Mutations in a nanobody against a DUF3617 family protein

The target is a DUF3617 family protein from Pseudocitrobacter faecalis.

Target sequence: MKRVKLAAIFAFTLAGSHSAMALDIQPGEWVRESTGKTTHVCYTEKMVAHLKKISPGNETTKEGCTNKYTKNTDTLLVNETICYKQDTKMHSVVEEKKISDTELRMNIKMDLESGGKKASFNTETVEKFVGKECSEASKGKAQK

Starting nanobody, numbered sequentially along the chain: EVQLVESGGGLVQAGGSLRLSCVASGIFPLLPGMAWYRQPPGNERDWVATISPKLINYADSVKGRFTVSRDNAKNTLYLQMNSLEPEDTATYYCWDYLAVIWGQGTLVTVSS

Here is the predicted structure of the unmutated complex.
Amino acid sequence: MKRVKLAAIFAFTLAGSHSAMALDIQPGEWVRESTGKTTHVCYTEKMVAHLKKISPGNETTKEGCTNKYTKNTDTLLVNETICYKQDTKMHSVVEEKKISDTELRMNIKMDLESGGKKASFNTETVEKFVGKECSEASKGKAQK
Amino acid sequence: EVQLVESGGGLVQAGGSLRLSCVASGIFPLLPGMAWYRQPPGNERDWVATISPKLINYADSVKGRFTVSRDNAKNTLYLQMNSLEPEDTATYYCWDYLAVIWGQGTLVTVSS
Repeated sequence: MKRVKLAAIFAFTLAGSHSAMALDIQPGEWVRESTGKTTHVCYTEKMVAHLKKISPGNETTKEGCTNKYTKNTDTLLVNETICYKQDTKMHSVVEEKKISDTELRMNIKMDLESGGKKASFNTETVEKFVGKECSEASKGKAQK
Repeated sequence: EVQLVESGGGLVQAGGSLRLSCVASGIFPLLPGMAWYRQPPGNERDWVATISPKLINYADSVKGRFTVSRDNAKNTLYLQMNSLEPEDTATYYCWDYLAVIWGQGTLVTVSS
């Protein structure tokens, strides 16, 4: 007399497990150096934790613009934005690259057309770690 | 996440001047492509000015009267508005092309 109830044990596959990796920024105060000027920024633990929630390939379209992250690894975050907005067309790629625990490099490539005028630029900014405690200046307040 | 906060709006008589500010904050603040828009009462948002490192452009209606500028050290975008007219009455918004976000707006009222 046959009837064995096979409970179908679905093996938990890790198929579809994305790397939980995200750009690994040390939280704290960083200094951004570009074109002879410096800016202090504060990367809080909350901001850094949010990077882990970014899934590459997900696209958001609103206001005539499309934004998506195309990469998010422990050393590289890449964002692409394309806008068609009234008389302005804009295409940008922003790369944030971890060089070390204390050095990041941001590269911005941008093409912009407005009122028949066109401009393109490519810039690189070096960011260096200062310390775990953010100063008042780094918290988004203007520095005099 | 980027946040934009406008300020400097208010009531001014025709012929007067105001300076609006837009402060950017959050991770990677003050991206290189920004704009000012305005929404007159009962109307759609209209483009006012666009600024990037290598391009500044104005709507014809404000050319010569308005000047857009930026202070990267303060993560701040400015709109200097001179020779104001009643037709300039609107809520003024800053816009970030990279982050695809608006500020909350600041109201400018120009009385005759």

Every complex structure here is a computed model, and effects on binding are judged from those models and how well their interfaces score, not from measurement.

The first candidate changes leucine 55 to proline, in CDR2 of the starting nanobody. It ranks lower, a plain predicted loss, and the starting design stays the parent. In the parent, Leu55 lies against the target's Leu112, Ser114, Lys117, Lys118 and Ala119; Pro55 holds none of these steadily. Thr50 also loses its contact with the target's Leu112, and Leu98 its contact with Val94. The likely reason is the loss of leucine's broad apolar contact, which the smaller, stiffer proline does not replace.

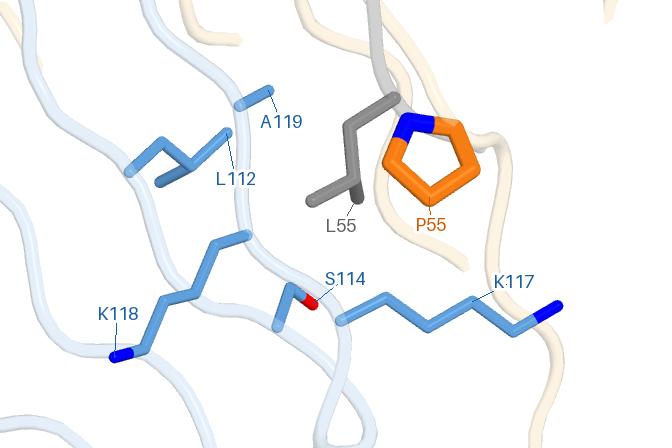
Leucine 55 to proline, with the old side chain in gray, the new one in orange and the target's Leu112, Ser114, Lys117, Lys118 and Ala119 in blue. The close-ups each come from a single predicted structure, whose polar contacts are dashed; a bond that most other predictions lack is treated as absent in the text.

Next, glycine 33 to serine, in CDR1. This candidate ranks level with the parent, so it is not carried forward. Gly33 only grazes the target's Met110, whereas Ser33 rests firmly against it. In exchange, Pro32 loses its contact with the target's Ile108, Thr50 its contact with Leu112, and Leu98 its backbone hydrogen bond to Thr81. The new contact and the lost ones may roughly cancel.

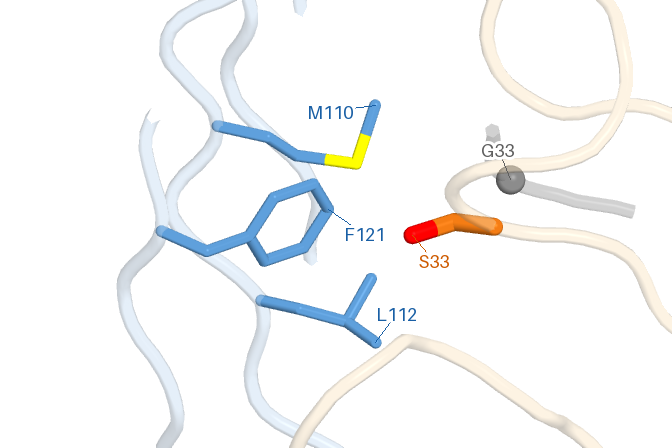
Glycine 33 to serine, shown with the target's Met110, Leu112 and Phe121.

The next candidate pairs glycine 26 to serine in CDR1 with tyrosine 97 to asparagine in CDR3. It ranks far lower, and the parent is unchanged. Gly26 makes only slight contact with the target's Met47, but Tyr97 sits against Cys83, Lys85, Thr88 and Met90 and hydrogen-bonds to Thr88. The model of the double mutant is too uncertain for new contacts to be read. Asparagine lacks tyrosine's aromatic ring, which may matter here, although the two mutations cannot be separated.

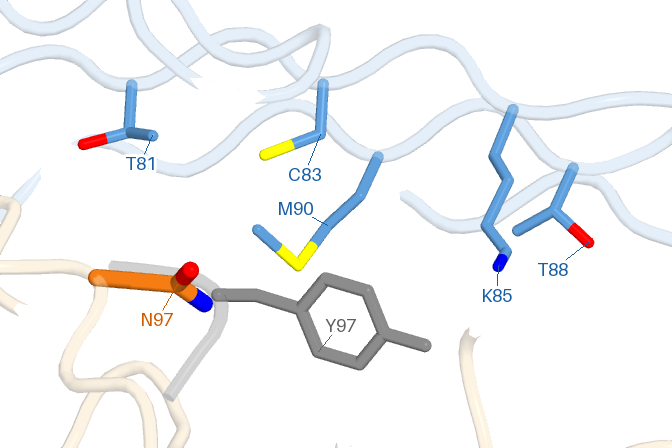
Tyrosine 97 to asparagine, shown with the target's Thr81, Cys83, Lys85, Thr88 and Met90.

Two tyrosines come in together next: threonine 50 to tyrosine in CDR2 and leucine 98 to tyrosine in CDR3. Predicted affinity falls steeply, and the parent stands. Thr50 touches the target's Leu112, while Leu98 contacts Ser92 and Val94 and makes a backbone hydrogen bond to Thr81. With both tyrosines in place, the modelled complex is not reliable enough to say what they touch. Tyrosine is bulkier than either original residue, so crowding is a reasonable suspicion, but neither mutation can be singled out.

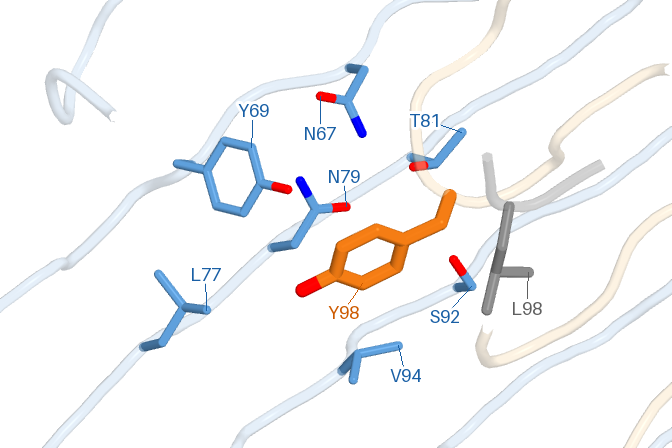
Leucine 98 to tyrosine, shown with the target's Asn67, Tyr69, Leu77, Asn79, Thr81, Ser92 and Val94.

A triple mutant follows: proline 29 to threonine and glycine 33 to glutamate in CDR1, with tyrosine 97 to leucine in CDR3. It ranks far lower than the parent, which is kept. Pro29 and Gly33 make only light contact with the target's Arg32 and Met110, respectively; Tyr97 has the richer set of contacts described above, including the hydrogen bond to Thr88. No trustworthy placement emerges for the mutant. Leucine can offer neither an aromatic ring nor a hydroxyl, and glutamate brings charge close to an apolar methionine. Either could contribute, and the trial does not say which does.

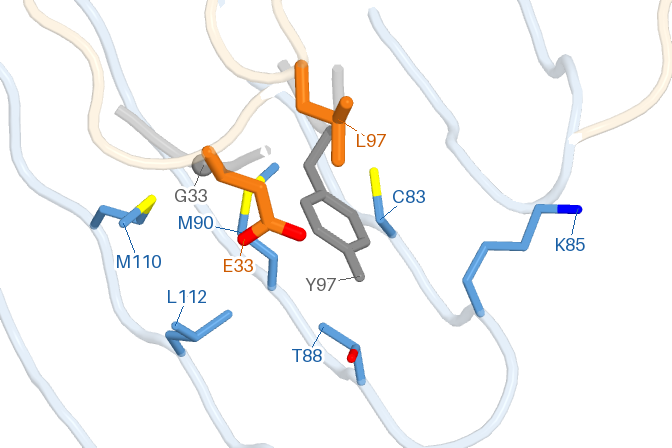
Tyrosine 97 to leucine and glycine 33 to glutamate, shown with the target's Cys83, Lys85, Thr88, Met90, Met110 and Leu112.

In CDR2, leucine 55 to glycine is combined with asparagine 57 to serine. The result is a large predicted loss, and the parent does not change. Leu55 provides the apolar contact already seen along the target's Leu112 to Ala119 stretch, and Asn57 hydrogen-bonds to Ser114 while lying against it. The model gives no dependable position for the replacements. Glycine has no side chain with which to cover that surface, a likely part of the loss, though serine's share is unknown.

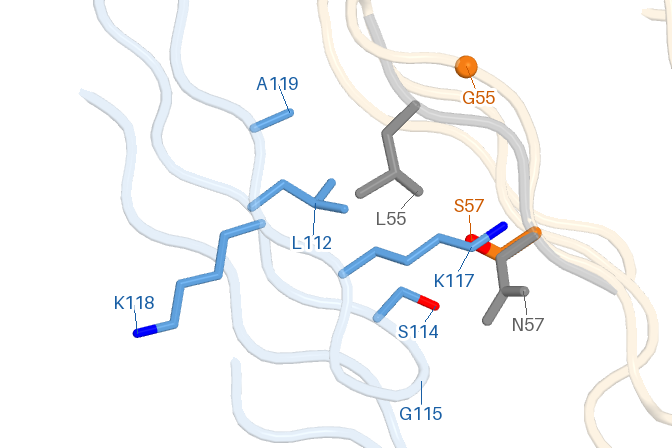
Leucine 55 to glycine and asparagine 57 to serine, with the variant laid onto the earlier design's pose, near the target's Leu112, Ser114, Gly115, Lys117, Lys118 and Ala119.

The next candidate returns to CDR1 with a single mutation, glycine 33 to alanine. It ranks higher, a plain predicted gain, and becomes the parent. Where Gly33 only brushed the target's Met110, Ala33 makes full contact with it; Thr50 loses its contact with Leu112. A small apolar methyl group suits a methionine neighbor, which may be why alanine gains where the polar serine only held level.

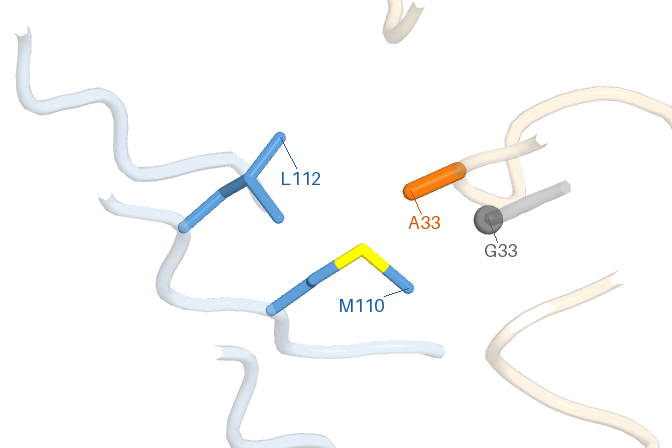
Glycine 33 to alanine, shown with the target's Met110 and Leu112.

Three mutations come together next: alanine 33 to leucine in CDR1, and serine 52 to leucine and asparagine 57 to serine in CDR2. This candidate ranks far lower, and the Ala33 parent is retained. In that parent, Ala33 meets the target's Met110, Ser52 meets Phe121, and Asn57 hydrogen-bonds to both the side chain and the backbone of Ser114. The triple mutant has no reliable modelled pose. Two larger side chains may overfill the space, but the serine at 57 changes at the same time.

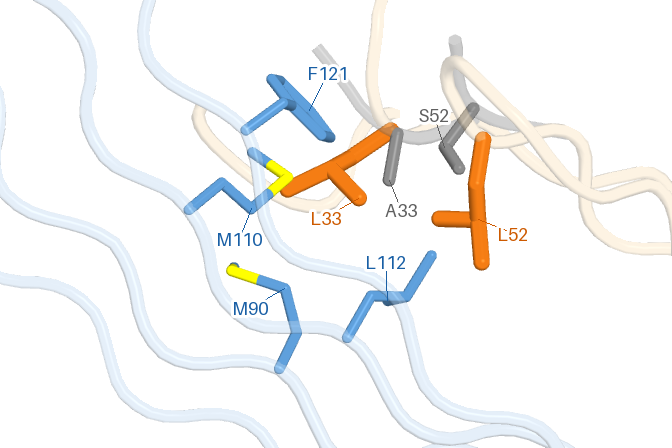
Alanine 33 to leucine and serine 52 to leucine, with the variant laid onto the earlier design's pose, near the target's Met90, Met110, Leu112 and Phe121.

Proline 32 to valine in CDR1 is then paired with asparagine 57 to threonine in CDR2. The pair ranks higher and is carried forward as the parent. Pro32 had only light contact with the target's Met110; Val32 settles against Ile108 and Phe121. Thr57 keeps a hydrogen bond to Ser114, gives up the one to its backbone, and adds contacts with Gly115 and Lys117. Nearby, Phe28 reaches Asn79, and Pro29 reaches Val94 and Ile108, while Leu55 loses Ser114 and Lys118. Valine's apolar side chain suits its new neighbors, but the gain belongs to the pair.

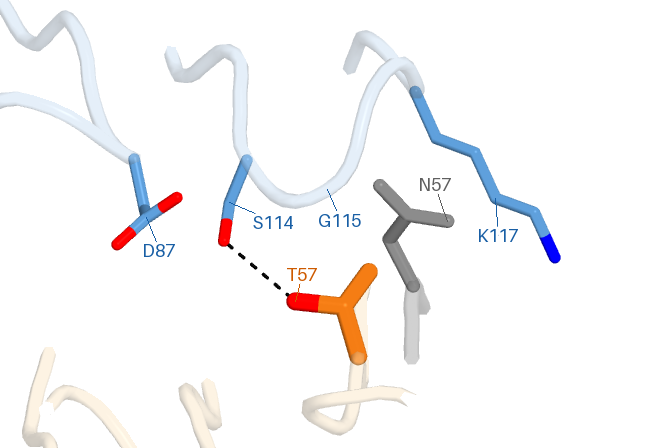
Asparagine 57 to threonine, shown with the target's Asp87, Ser114, Gly115 and Lys117.

Tyrosine 97 to tryptophan, in CDR3, is tested alone. It ranks lower, so the parent holds. Trp97 still lies against the target's Cys83, Lys85, Thr88 and Met90, but the hydrogen bond to Thr88 disappears. The whole pose also shifts: Arg45 and Trp47 gain backbone hydrogen bonds to Gln86, and Ser52 gains Phe121, while Phe28 loses Asn79 and Pro29 loses Val94 and Met106. The lost hydrogen bond and the weaker CDR1 contacts are plausible causes.

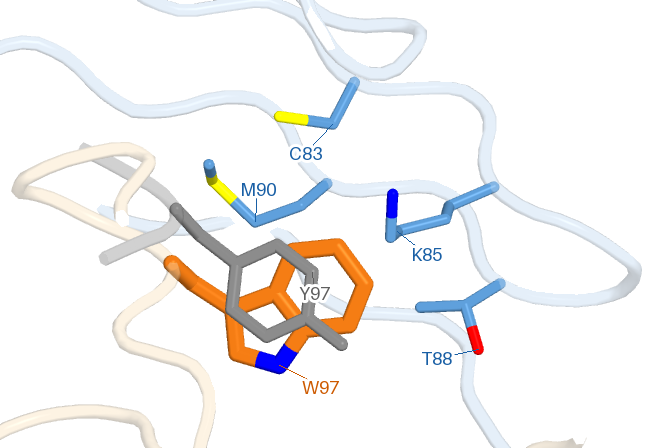
Tyrosine 97 to tryptophan, shown with the target's Cys83, Lys85, Thr88 and Met90.

The next pair is proline 29 to valine in CDR1 and leucine 98 to glycine in CDR3. It ranks about even with the parent and is not adopted. Pro29 touches the target's Val94, Met106 and Ile108; Val29 instead makes a backbone hydrogen bond to Arg32. Gly98 keeps the backbone hydrogen bonds to Asn67 and Thr81 but loses leucine's contacts with Met90 and Ser92. Phe28 moves from Asn79 to Tyr43, Leu77 and Glu96. One mutation may offset the other, but the contacts do not settle it.

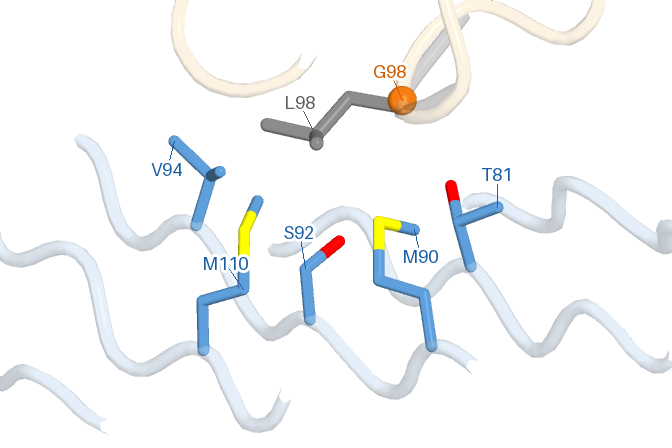
Leucine 98 to glycine, shown with the target's Thr81, Met90, Ser92, Val94 and Met110.

Tyrosine 97 to tryptophan appears again, now with proline 29 to alanine and leucine 30 to asparagine in CDR1. This candidate ranks higher and becomes the parent. Ala29 trades proline's apolar contacts for a backbone hydrogen bond to the target's Arg32. Leu30 had no steady partner, and Asn30 lightly touches Arg32, Met106 and Ile108. Phe28 now reaches Leu23, Ile25 and Tyr43. Trp97 keeps Cys83, Lys85 and Thr88 without the hydrogen bond, and Trp95 loses Lys62 and Cys65. Since tryptophan alone ranked lower, the gain probably depends on the CDR1 changes, though their separate shares are unknown.

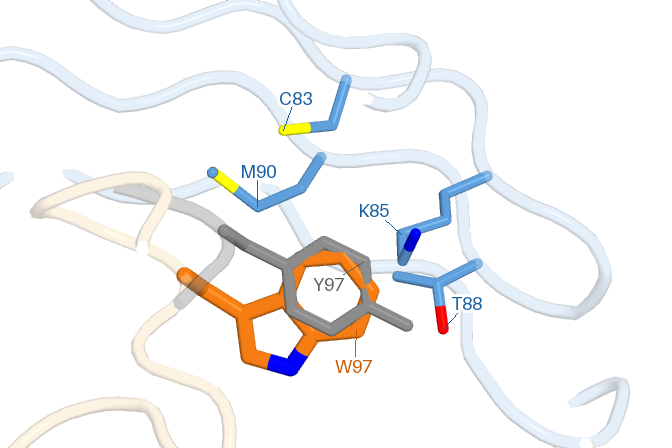
Tyrosine 97 to tryptophan, shown with the target's Cys83, Lys85, Thr88 and Met90.

Valine 32 to phenylalanine in CDR1, leucine 55 to valine in CDR2 and tryptophan 97 to serine in CDR3 arrive together. Predicted affinity drops sharply, and the parent is kept. The three original residues contact, in turn, the target's Ile108 and Phe121; Leu112, Lys117 and Ala119; and Cys83, Lys85 and Thr88. The mutant's pose is too doubtful to interpret. Serine removes the large aromatic surface at 97, a likely contributor, but the other two changes cannot be cleared.

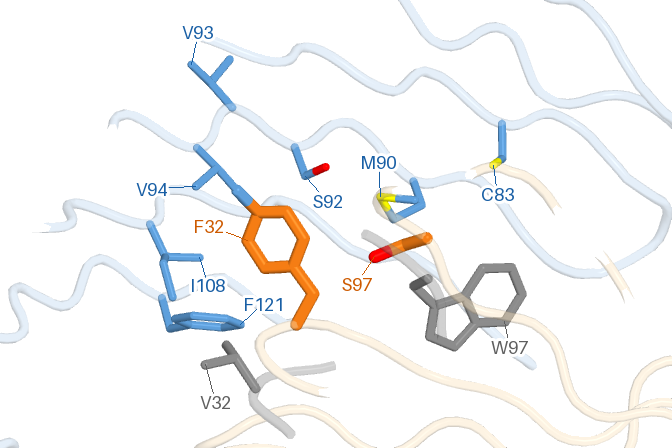
Tryptophan 97 to serine and valine 32 to phenylalanine, shown with the target's Cys83, Met90, Ser92, Val93, Val94, Ile108 and Phe121.

Next come asparagine 30 to arginine in CDR1 with serine 52 to valine and leucine 55 to tyrosine in CDR2. The candidate ranks lower, and the parent remains in place. Arg30 forms a salt bridge with the target's Glu96 and touches Met106, but it also sits near Arg32, a like charge. Val52 keeps the contact with Phe121, while Tyr55 only skims Leu112, Lys117 and Ala119. Val32 loses Phe121 as well. The weaker contact at 55 and the charge repulsion at 30 could both contribute; the trial cannot divide the blame.

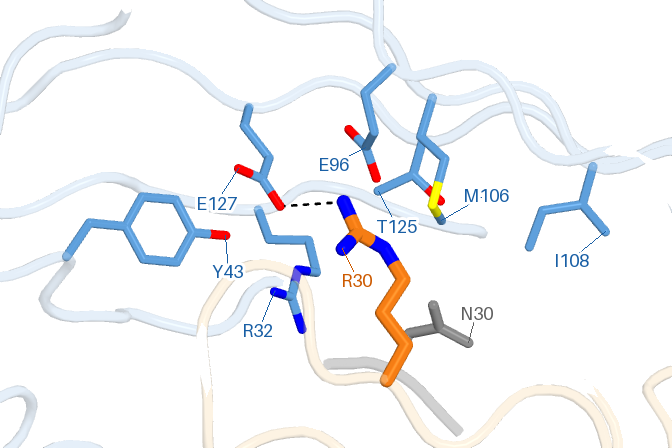
Asparagine 30 to arginine, shown with the target's Arg32, Tyr43, Glu96, Met106, Ile108, Thr125 and Glu127.

Threonine 57 to asparagine in CDR2 is joined by valine 100 to proline in CDR3. The two together rank level with the parent, which is not replaced. Asn57 hydrogen-bonds to the backbone of the target's Ser114 and Gly115 and still touches Lys117. Pro100 loses the backbone hydrogen bond to Lys62 but contacts Cys65, Asn67 and Thr81. Leu55 swaps Leu112 for Lys118. New contacts seem to make up for old ones.

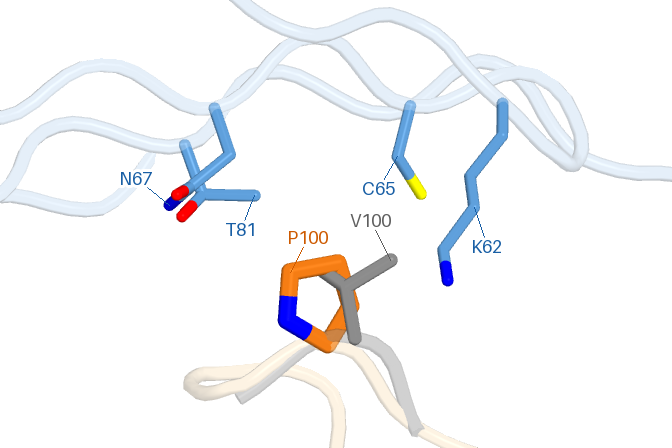
Valine 100 to proline, shown with the target's Lys62, Cys65, Asn67 and Thr81.

The best design overall is therefore the parent carrying Ala29, Asn30, Val32, Ala33, Thr57 and Trp97. It ranks far higher than the starting nanobody, and its modelled interface is confident.

Best design: EVQLVESGGGLVQAGGSLRLSCVASGIFANLVAMAWYRQPPGNERDWVATISPKLITYADSVKGRFTVSRDNAKNTLYLQMNSLEPEDTATYYCWDWLAVIWGQGTLVTVSS

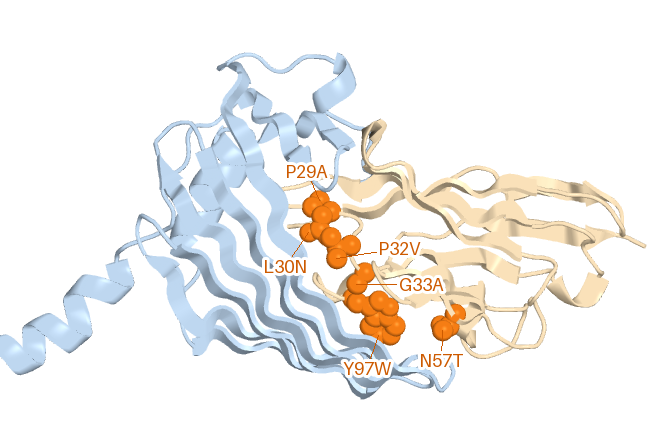
The whole final complex, with the target in pale blue, the binder in pale orange and the side chains that differ from the start as orange spheres.

For this target, the predictions favor an apolar CDR1 contact: a small alanine at 33 against the target's Met110, and valine at 32 near Ile108 and Phe121. Serine at 33 is tolerated, whereas glutamate and leucine there appear only in combinations that rank far lower. Alanine at 29 and asparagine at 30 belong to a successful trio, so their individual value is unproven.

In CDR2, leucine at 55 is the side chain to keep, covering the surface around Leu112, Lys117 and Ala119. Proline alone ranks lower there, and glycine, valine and tyrosine appear only in lower-ranking combinations. Position 57 wants a polar side chain that can hydrogen-bond around Ser114: threonine and asparagine both serve, while serine appears only in two poor combinations.

In CDR3, position 97 favors a large aromatic residue beside Cys83, Lys85 and Thr88. Tyrosine outranks tryptophan when that is the only change, yet tryptophan works alongside the new CDR1. Asparagine, leucine and serine all occur in combinations that fare far worse. Leucine at 98 is a sound default; glycine held level with a partner mutation, and tyrosine came with a large loss. Position 100 accepts valine or, in one pairing, proline. The main things to avoid are stripping apolar contact from 55, losing the aromatic ring at 97, and adding bulk or charge at 33, with the last two cautions resting on combined mutations.